Biochemist: The target is a SirA family protein from Micrococcales, possibly one domain of it. The binder is a nanobody, numbered straight along its chain. The structures and the binding outcomes alike are computed by a model, not measured.
Target sequence: MTVDARGLRCPIPVVRLARHVQELAPGDEVVVLASDPAAQWDIPAWARMKGHVCSAAEVTHDPWEVRFVVTVVS
Starting nanobody: QVQLVQSGGGLVQAGGSLRLSCAASVRIDSIDVLGWYRQAPGKQRELVADIDDEDDPYYADSGKGRFTISRDNAKNTVYLQMNRLKPEDTAVYYCHAEIYRGGPHEAWGQGTQVTVSS

Structure prediction before any mutation:
């Protein structure tokens, strides 16, 4: 499952991620893609607040984007 | 610290309508997501609806087509209009706010009972 939030300004990438996670079960994984630099901090912080597991940021350039894998815990 | 104060709710016959209100202690345009959850006895708290800072709503399947979320920035309030209520909508309804910037945090309202009689 992939949430493609590239081109969206924060907080919208987190909002989209959170809405999709509502439909997932514990143990499910979701890949999230974002291109707003604030998402580097907001996505892992949101996951921490909700008790989910969040991967390290995977950053690519030209164009700049970040990728996370979030594992639903509850 | 965001405080959320709820009003509305109560007892209504099946097929009836209620409007829930939730007033925030901060400007709601500074809150990233405002929404409503509900919890029936013996069940987990579940999302009903939320609305982002661009007025984009999201509805869980349980209320889709019957419930409408809206906000009024001038009154610092978010609303849930519930139409065509069913006995299975009986629950405690909680207002919810999430803020992501500046250290993410959330706040919950005090809860209001909605009871739908058959």
């Amino acid at each position: 499952m992939t949430v493609d939030a590239r081109g969206l300004r924060c907080p919208i990438p987190v909002v989209r991620l959170a809405r999709h996670v509502q439909e997932l079960a514990p143990g499910d994984e979701v890949v999230v893609l974002a291109s707003d630099p604030a998402a580097q901090w907001d996505i892992p912080a949101w996951a921490r607040m909700k008790g989910h597991v969040c991967s390290a940021a995977e950053v690519t350039h030209d164009p700049w984007e970040v990728r996370f894998v979030v594992t639903v815990v509850s | 610290q965001v405080q959320l104060v709820q009003s509305g709710g109560g007892l209504v016959q099946a097929g009836g309508s209620l409007r829930l209100s939730c007033a925030a202690s901060v400007r709601i345009d500074s809150i990233d997501v405002l929404g409503w959850y509900r919890q029936a006895p013996g069940k987990q708290r579940e999302l009903v609806a939320d609305i982002d800072d661009e007025d984009d709503p999201y509805y869980a399947d349980s209320g889709k087509g019957r419930f409408t979320i809206s906000r009024d920035n001038a009154k610092n309030t978010v609303y849930l209009q519930m139409n065509r209520l069913k006995p299975e909508d009986t629950a405690v309804y909680y207002c919810h706010a999430e803020i992501y910037r500046g250290g993410p945090h959330e706040a919950w309202g005090q809860g209001t009972q909605v009871t739908v009689s058959s």

Biochemist: Before I put p.Ile51Gly + p.Pro104Lys on the order sheet, tell me: does it hurt binding to the target? The binder's Ile51, in CDR2, only grazes the target's Arg19, while Pro104, in CDR3, packs against Ala45.

Structural biologist: Yes, binding is predicted to suffer badly. The model finds no dependable pose, so there are no new contacts to read. A likely factor is the charged lysine, a poor match for the nonpolar surface at Ala45, but the pair can't be separated. The starting design remains the current lead.

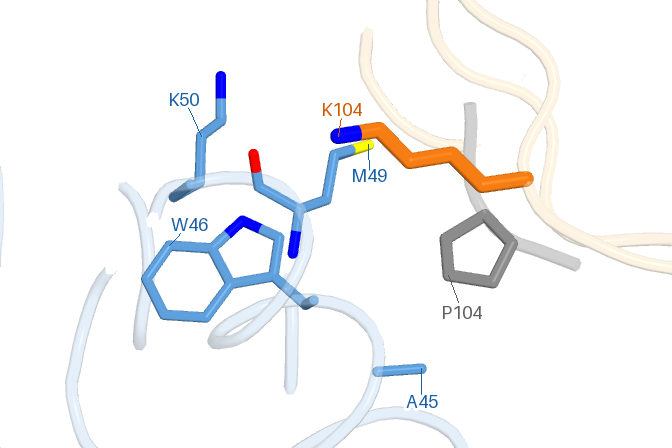
Close-up of p.Pro104Lys laid onto the earlier design's pose, with the old side chain gray, the new one orange, and target residues Ala45, Trp46, Met49 and Lys50 blue. Only one of the repeated predictions is pictured each time, with dashes for its possible hydrogen bonds; the text counts only contacts that most of the models share.

Biochemist: Is the p.Tyr58Phe + p.Pro104Ile design a poorer binder of the target than the current lead? Tyr58, in CDR2, packs on Arg19 and hydrogen-bonds to Glu23. Pro104 still rests on Ala45.

Structural biologist: No, it is predicted to be a better binder. Ile104 now packs against Val14, Asp42, Ala45, Trp46 and Met49, and Phe58 moves onto Gln22, giving up Arg19 and Glu23. The broader nonpolar contact from isoleucine probably contributes, though the two substitutions came together. Both carry forward in the new lead.

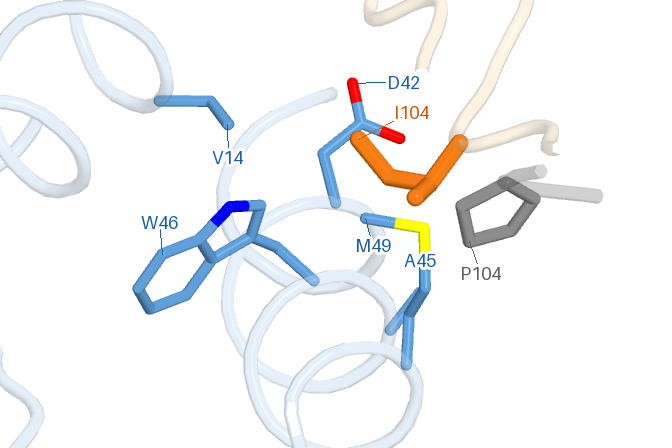
Close-up of p.Pro104Ile beside target residues Val14, Asp42, Ala45, Trp46 and Met49.

Biochemist: Kindly let me know what you would expect p.Asp50Ser + p.Asp56Asn to do to the strength of binding, if anything. Both sit in CDR2. Asp50 hydrogen-bonds to Gln22, and Asp56 has no lasting contact with the target in the current lead.

Structural biologist: Probably weaken it, and by a lot. The predicted complex loses its defined arrangement, so the replacements can't be placed. Swapping Asp50 for a smaller, uncharged serine may cost the link to Gln22, but nothing here isolates it from the change at 56.

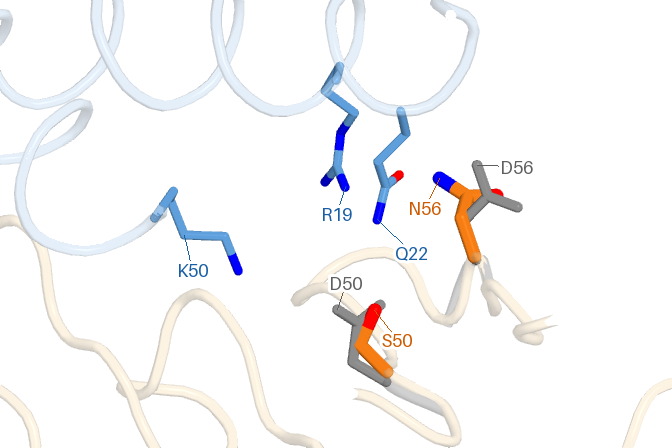
Close-up of p.Asp50Ser and p.Asp56Asn laid onto the earlier design's pose, with target residues Arg19, Gln22 and Lys50.

Biochemist: I need a binder at least as good as the current lead. Does the p.Glu98Leu + p.Ile104Glu design clear that bar? In CDR3, Glu98 forms a salt bridge with Lys50 and packs on it and Met49. Ile104 covers Val14, Asp42, Ala45, Trp46 and Met49.

Structural biologist: No, it is predicted to fall far short, with no trustworthy pose. The pair removes a negative charge facing Lys50 and puts one into a largely nonpolar patch, which plausibly upsets both places. How much each matters is unknown.

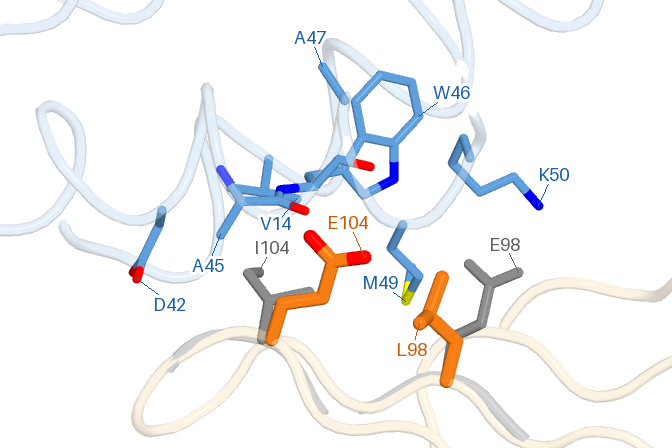
Close-up of p.Glu98Leu and p.Ile104Glu laid onto the earlier design's pose, with nearby target residues including Ala45, Trp46, Met49 and Lys50.

Biochemist: Determine whether the p.His105Ile + p.Glu106Met design retains, exceeds, or falls short of the binding of the current lead. Both are CDR3 positions near Met49: His105 has only slight contact with it, and Glu106 packs on it.

Structural biologist: It falls well short in the predictions, and the model can't settle on how the two proteins meet. Methionine could still suit Met49, so lost greasiness is not the obvious problem. Losing the negative charge of Glu106 near Lys50 may be, with the effect of His105 unresolved.

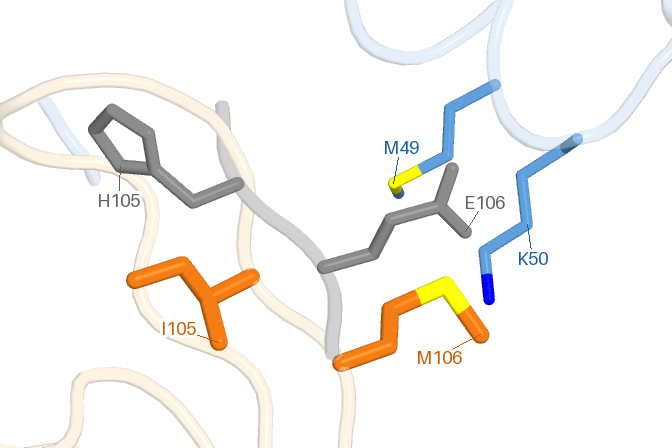
Close-up of p.His105Ile and p.Glu106Met near target residues Met49 and Lys50.

Biochemist: Before I put p.Glu98Phe + p.Glu106Asn on the order sheet, tell me: does it hurt binding to the target? Glu98 holds its salt bridge with Lys50 and packs on Met49 and Lys50; Glu106 packs on Met49.

Structural biologist: Yes, a large loss is predicted, again without a usable pose. Both substitutions erase negative charge close to the positive Lys50, a reasonable explanation for the drop. They were changed together, so neither can be blamed alone.

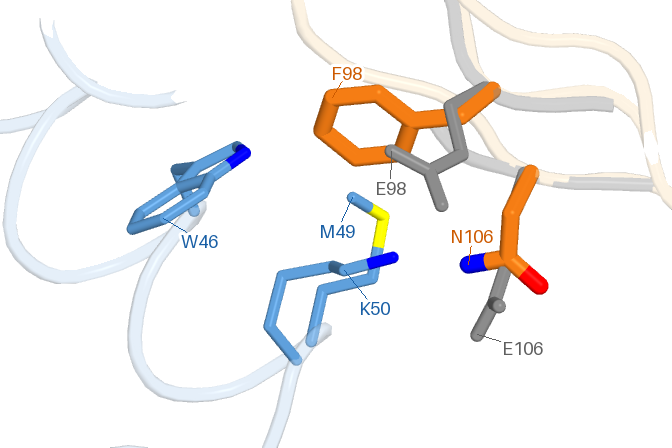
Close-up of p.Glu98Phe and p.Glu106Asn laid onto the earlier design's pose, with target residues Trp46, Met49 and Lys50.

Biochemist: Is the p.Asp53Ser + p.Asp56Asn design a poorer binder of the target than the current lead? In CDR2, Asp53 just reaches Arg19, and Asp56 makes no steady contact.

Structural biologist: No, the prediction makes it a better binder. Asn56 packs on Arg19, and its backbone hydrogen-bonds to the same residue; Ser53 only brushes Val15. Elsewhere, Asp32 gains Pro11 and Val15, Asp52 gains Val15, and Ile104 loses Val14. The new contact at Arg19 may help, but the pair shares the credit. Both substitutions join the current lead.

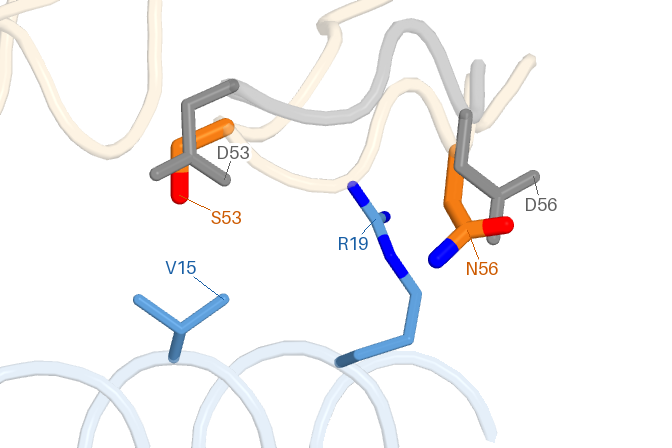
Close-up of p.Asp53Ser and p.Asp56Asn, the old binder laid onto the new pose, with target residues Val15 and Arg19.

Biochemist: Kindly let me know what you would expect p.Gly103Asn + p.Ile104Leu to do to the strength of binding, if anything. In CDR3, Gly103 lightly touches Asp42, and Ile104 packs on Asp42, Ala45, Trp46 and Met49.

Structural biologist: Probably weaken it severely; no reliable pose emerges. Leucine is as greasy as isoleucine, so polarity at 104 doesn't account for this. The added bulk of asparagine in place of glycine is one possible cause, but the contacts can't confirm it.

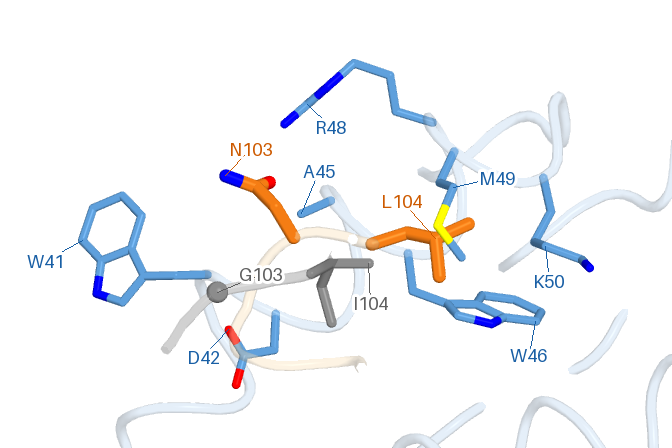
Close-up of p.Gly103Asn and p.Ile104Leu laid onto the earlier design's pose, with nearby target residues including Asp42, Ala45, Trp46 and Met49.

Biochemist: I need a binder at least as good as the current lead. Does the p.Asp52Glu + p.Phe58Tyr design clear that bar? Both are in CDR2. Asp52 packs on Val15 and Arg19 and has a salt bridge with Arg19; Phe58 packs on Gln22.

Structural biologist: No, it is predicted to fall short, though less drastically than the designs that lose their pose. Glu52 keeps the salt bridge but drops Val15. Tyr58 stays on Gln22 and adds a hydrogen bond to its backbone. Glu54 loses its salt bridge with Arg16, which may outweigh that gain.

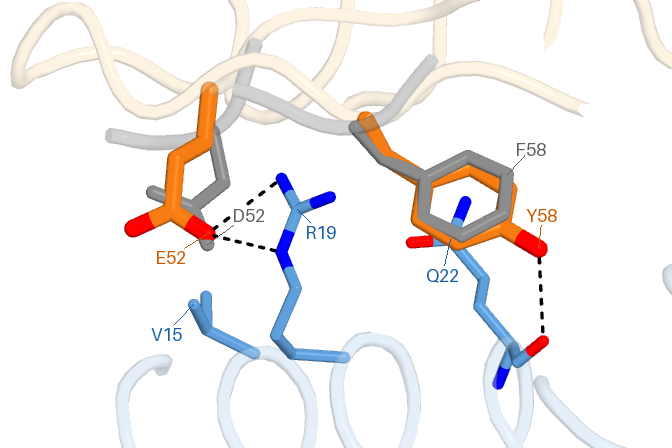
Close-up of p.Asp52Glu and p.Phe58Tyr near target residues Val15, Arg19 and Gln22.

Biochemist: Determine whether the p.Asp52Glu + p.Tyr100Val design retains, exceeds, or falls short of the binding of the current lead. Asp52 has the contacts just described. Tyr100, in CDR3, packs on Pro11, Val14, Val15 and Trp46 and hydrogen-bonds to Trp46.

Structural biologist: It falls far short of it, by prediction, and the binding arrangement is lost. Valine is much smaller than tyrosine and has no polar group to replace the hydrogen bond, a likely part of the damage. Glu52 came along, so its share remains open.

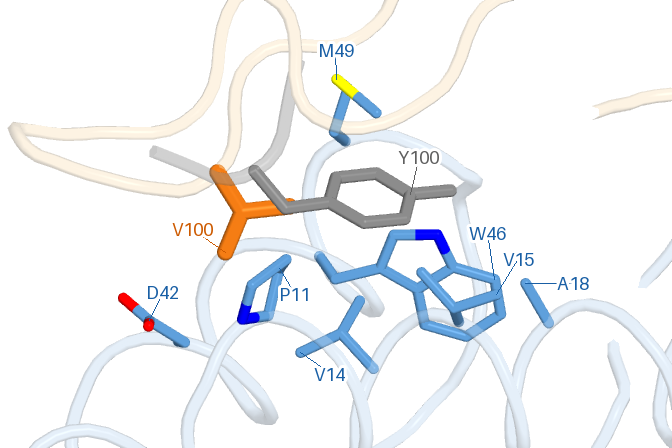
Close-up of p.Tyr100Val near target residues Pro11, Val14, Val15, Ala18, Asp42, Trp46 and Met49.

Biochemist: Before I put p.Tyr100His + p.Glu106Asn on the order sheet, tell me: does it hurt binding to the target? Tyr100 spans Pro11, Val14, Val15 and Trp46, with its hydrogen bond to Trp46. Glu106 packs on Met49.

Structural biologist: Yes, the expected loss is large, and the model offers no convincing pose. Histidine is aromatic too, but smaller and more polar than tyrosine, so it may fill this nonpolar area less well. Removing the charge of Glu106 could also matter.

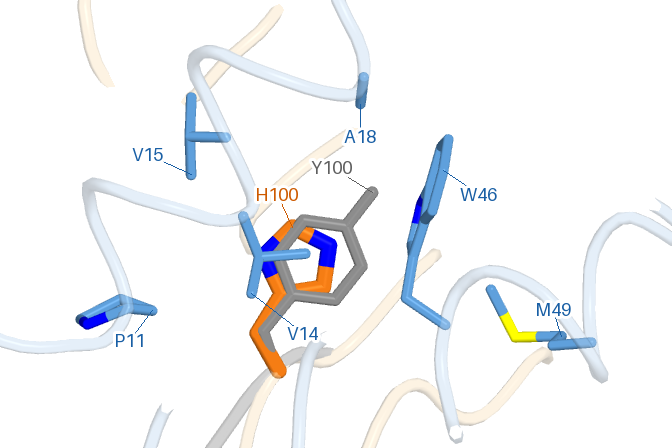
Close-up of p.Tyr100His laid onto the earlier design's pose, with target residues Pro11, Val14, Val15, Ala18, Trp46 and Met49.

Biochemist: Is the p.Asp32Asn + p.Ile51Tyr design a poorer binder of the target than the current lead? Asp32, in CDR1, packs on Pro11 and Val15. Ile51, in CDR2, has only a passing contact with Arg19.

Structural biologist: No, it is modelled as a better binder. Yet Asn32 keeps only Val15, and Tyr51 has no steady contact. The gains are elsewhere: Leu47 packs on Gln22, and Glu98 hydrogen-bonds to Trp46, while Arg101 leaves Pro11. The substituted residues' own contacts don't explain the improvement. Both changes carry forward.

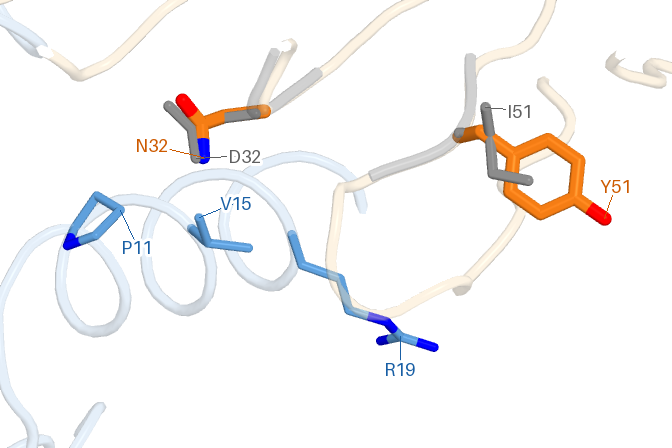
Close-up of p.Asp32Asn and p.Ile51Tyr near target residues Pro11, Val15 and Arg19.

Biochemist: Kindly let me know what you would expect p.Phe58Asn + p.Glu98Trp to do to the strength of binding, if anything. Phe58 packs on Gln22. Glu98 hydrogen-bonds to Trp46, packs on Met49 and Lys50, and forms a salt bridge with Lys50.

Structural biologist: Probably weaken it greatly, with no pose worth interpreting. Tryptophan can't supply the negative charge that pairs with Lys50, a plausible cause. Asparagine also removes the aromatic ring at 58, so the blame stays shared.

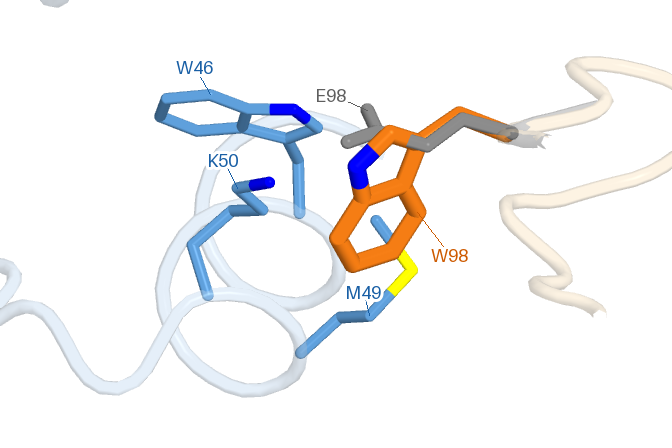
Close-up of p.Glu98Trp laid onto the earlier design's pose, with target residues Trp46, Met49 and Lys50.

Biochemist: I need a binder at least as good as the current lead. Does the p.Ser53Val + p.His96Gln design clear that bar? Ser53, in CDR2, brushes Val15; His96, in CDR3, brushes Lys50.

Structural biologist: No, it is predicted to fall far short, even though Val53 packs on Val15, Ala18 and Arg19. Gln96 holds nothing steadily. Glu54 gains a salt bridge with Arg19, and Ile104 regains Val14, but Asn32 loses Val15, Tyr37 its hydrogen bond to Lys50, and Leu47 its packing on Gln22. The contacts don't clearly explain so large a drop.

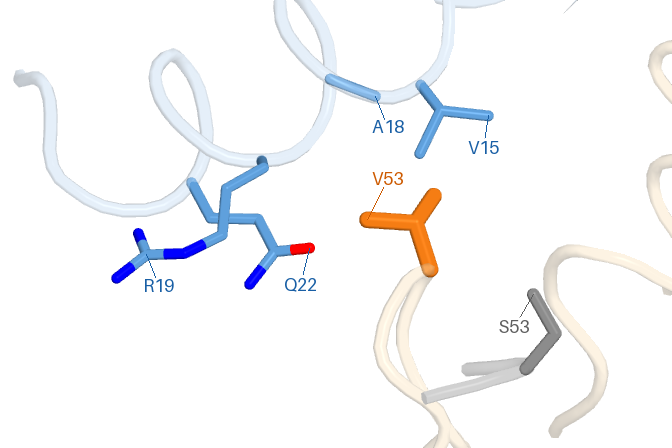
Close-up of p.Ser53Val, the old binder laid onto the new pose, with target residues Val15, Ala18, Arg19 and Gln22.

Biochemist: Determine whether the p.Asn32Arg + p.Ser53Arg design retains, exceeds, or falls short of the binding of the current lead. Asn32 packs on Val15, and Ser53 touches the same residue lightly.

Structural biologist: It falls far short of it in the model, which gives no firm pose. Two added positive charges may be unwelcome on a surface that already carries Arg16 and Arg19. Whether one arginine alone would be tolerated is not shown.

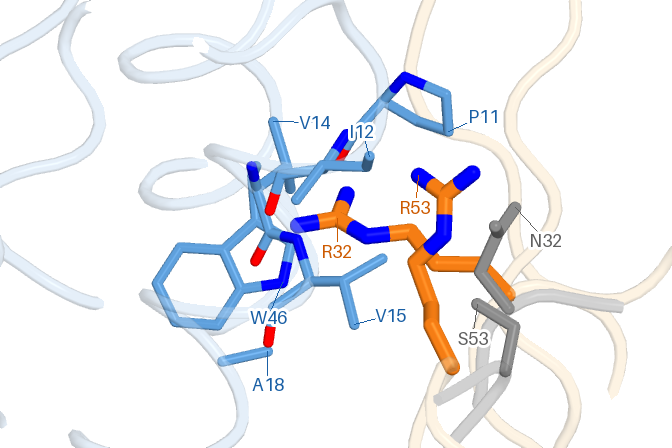
Close-up of p.Asn32Arg and p.Ser53Arg laid onto the earlier design's pose, with nearby target residues including Pro11, Ile12, Val14 and Val15.

Biochemist: Before I put p.Tyr100Gln + p.Gly103Tyr on the order sheet, tell me: does it hurt binding to the target? Tyr100 keeps its packing on Pro11, Val14, Val15 and Trp46 and its hydrogen bond to Trp46; Gly103 barely meets Asp42.

Structural biologist: Yes, binding is predicted to suffer heavily, and the pose dissolves. Glutamine is polar and lacks an aromatic ring, so it probably covers the nonpolar patch poorly. The much larger residue at 103 may add to the trouble.

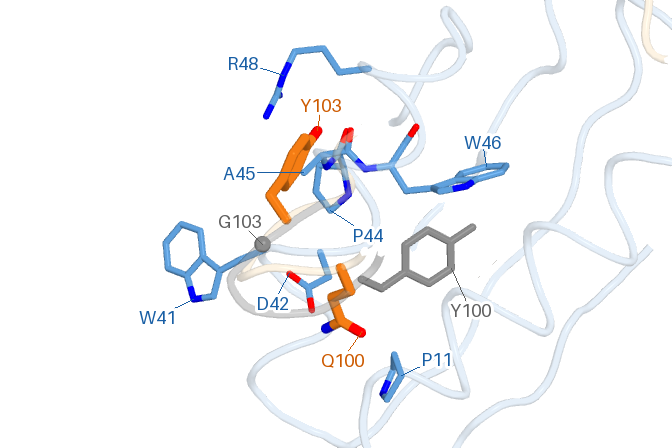
Close-up of p.Tyr100Gln and p.Gly103Tyr laid onto the earlier design's pose, with nearby target residues including Pro11, Asp42, Ala45 and Trp46.

Biochemist: Is the p.Asn56Asp + p.Phe58Gly design a poorer binder of the target than the current lead? Asn56 packs on Arg19, and Phe58 packs on Gln22.

Structural biologist: Yes, a far poorer binder, by prediction. Neither Asp56 nor Gly58 has a steady contact, and Asn32, Tyr37 and Leu47 also lose theirs with Val15, Lys50 and Gln22. Glycine has no side chain to replace the phenylalanine ring, which likely contributes, but the change at 56 can't be excluded.

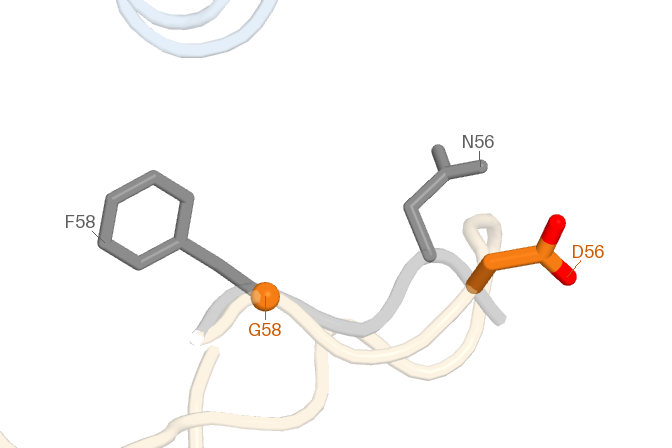
Close-up of p.Asn56Asp and p.Phe58Gly, the old binder laid onto the new pose, with no target residue close enough to be drawn.

Biochemist: Which design finishes as the overall best, and what does it carry?

Structural biologist: The one with p.Asp32Asn + p.Ile51Tyr + p.Asp53Ser + p.Asp56Asn + p.Tyr58Phe + p.Pro104Ile. It is predicted to bind far better than the starting nanobody, though whether it really binds is unknown.
Final nanobody: QVQLVQSGGGLVQAGGSLRLSCAASVRIDSINVLGWYRQAPGKQRELVADYDSEDNPFYADSGKGRFTISRDNAKNTVYLQMNRLKPEDTAVYYCHAEIYRGGIHEAWGQGTQVTVSS

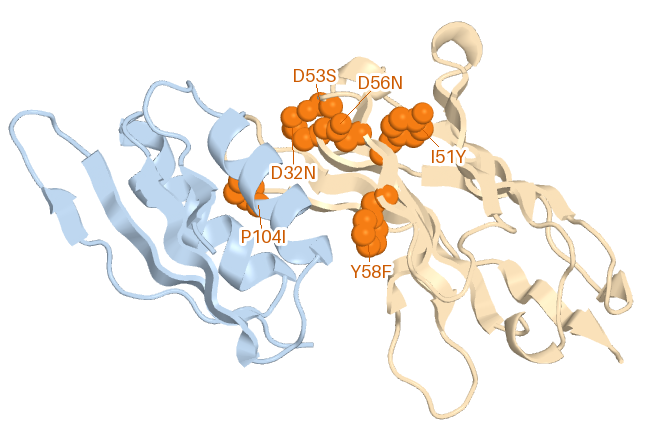
The whole final complex, target pale blue and binder pale orange, with the side chains that differ from the start as orange spheres.

Biochemist: So what does this target want from a binder?

Structural biologist: The predictions favor a CDR3 that combines nonpolar cover with negative charge. At 100, they favor keeping tyrosine, which spans Pro11, Val14, Val15 and Trp46; valine, histidine and glutamine all appear in much weaker designs. At 104, isoleucine suits the patch around Ala45, Trp46 and Met49. Lysine and glutamate fare badly there, and so does leucine, though always beside a second substitution. Glutamate is favored at 98, facing Lys50, and at 106, by Met49; every replacement tried at either comes with a large loss.

Biochemist: And CDR1 and CDR2?

Structural biologist: Keep Asp50 for Gln22 and Asp52 for Val15; the longer glutamate at 52 appears only in weaker designs. Phenylalanine at 58 is favored for packing on Gln22, and asparagine at 56 for meeting Arg19, although that same asparagine also appears in a failed pairing with p.Asp50Ser. Small serine at 53 and uncharged asparagine at 32 look suitable, while arginine at both together does not. Tyrosine at 51 is favored without a contact to explain it. Above all, avoid adding positive charge beside the target's arginines, stripping negative charge from around Lys50, or putting charge into the nonpolar patch. Because the substitutions came in pairs, each of these preferences is a lead to test singly, not a settled rule.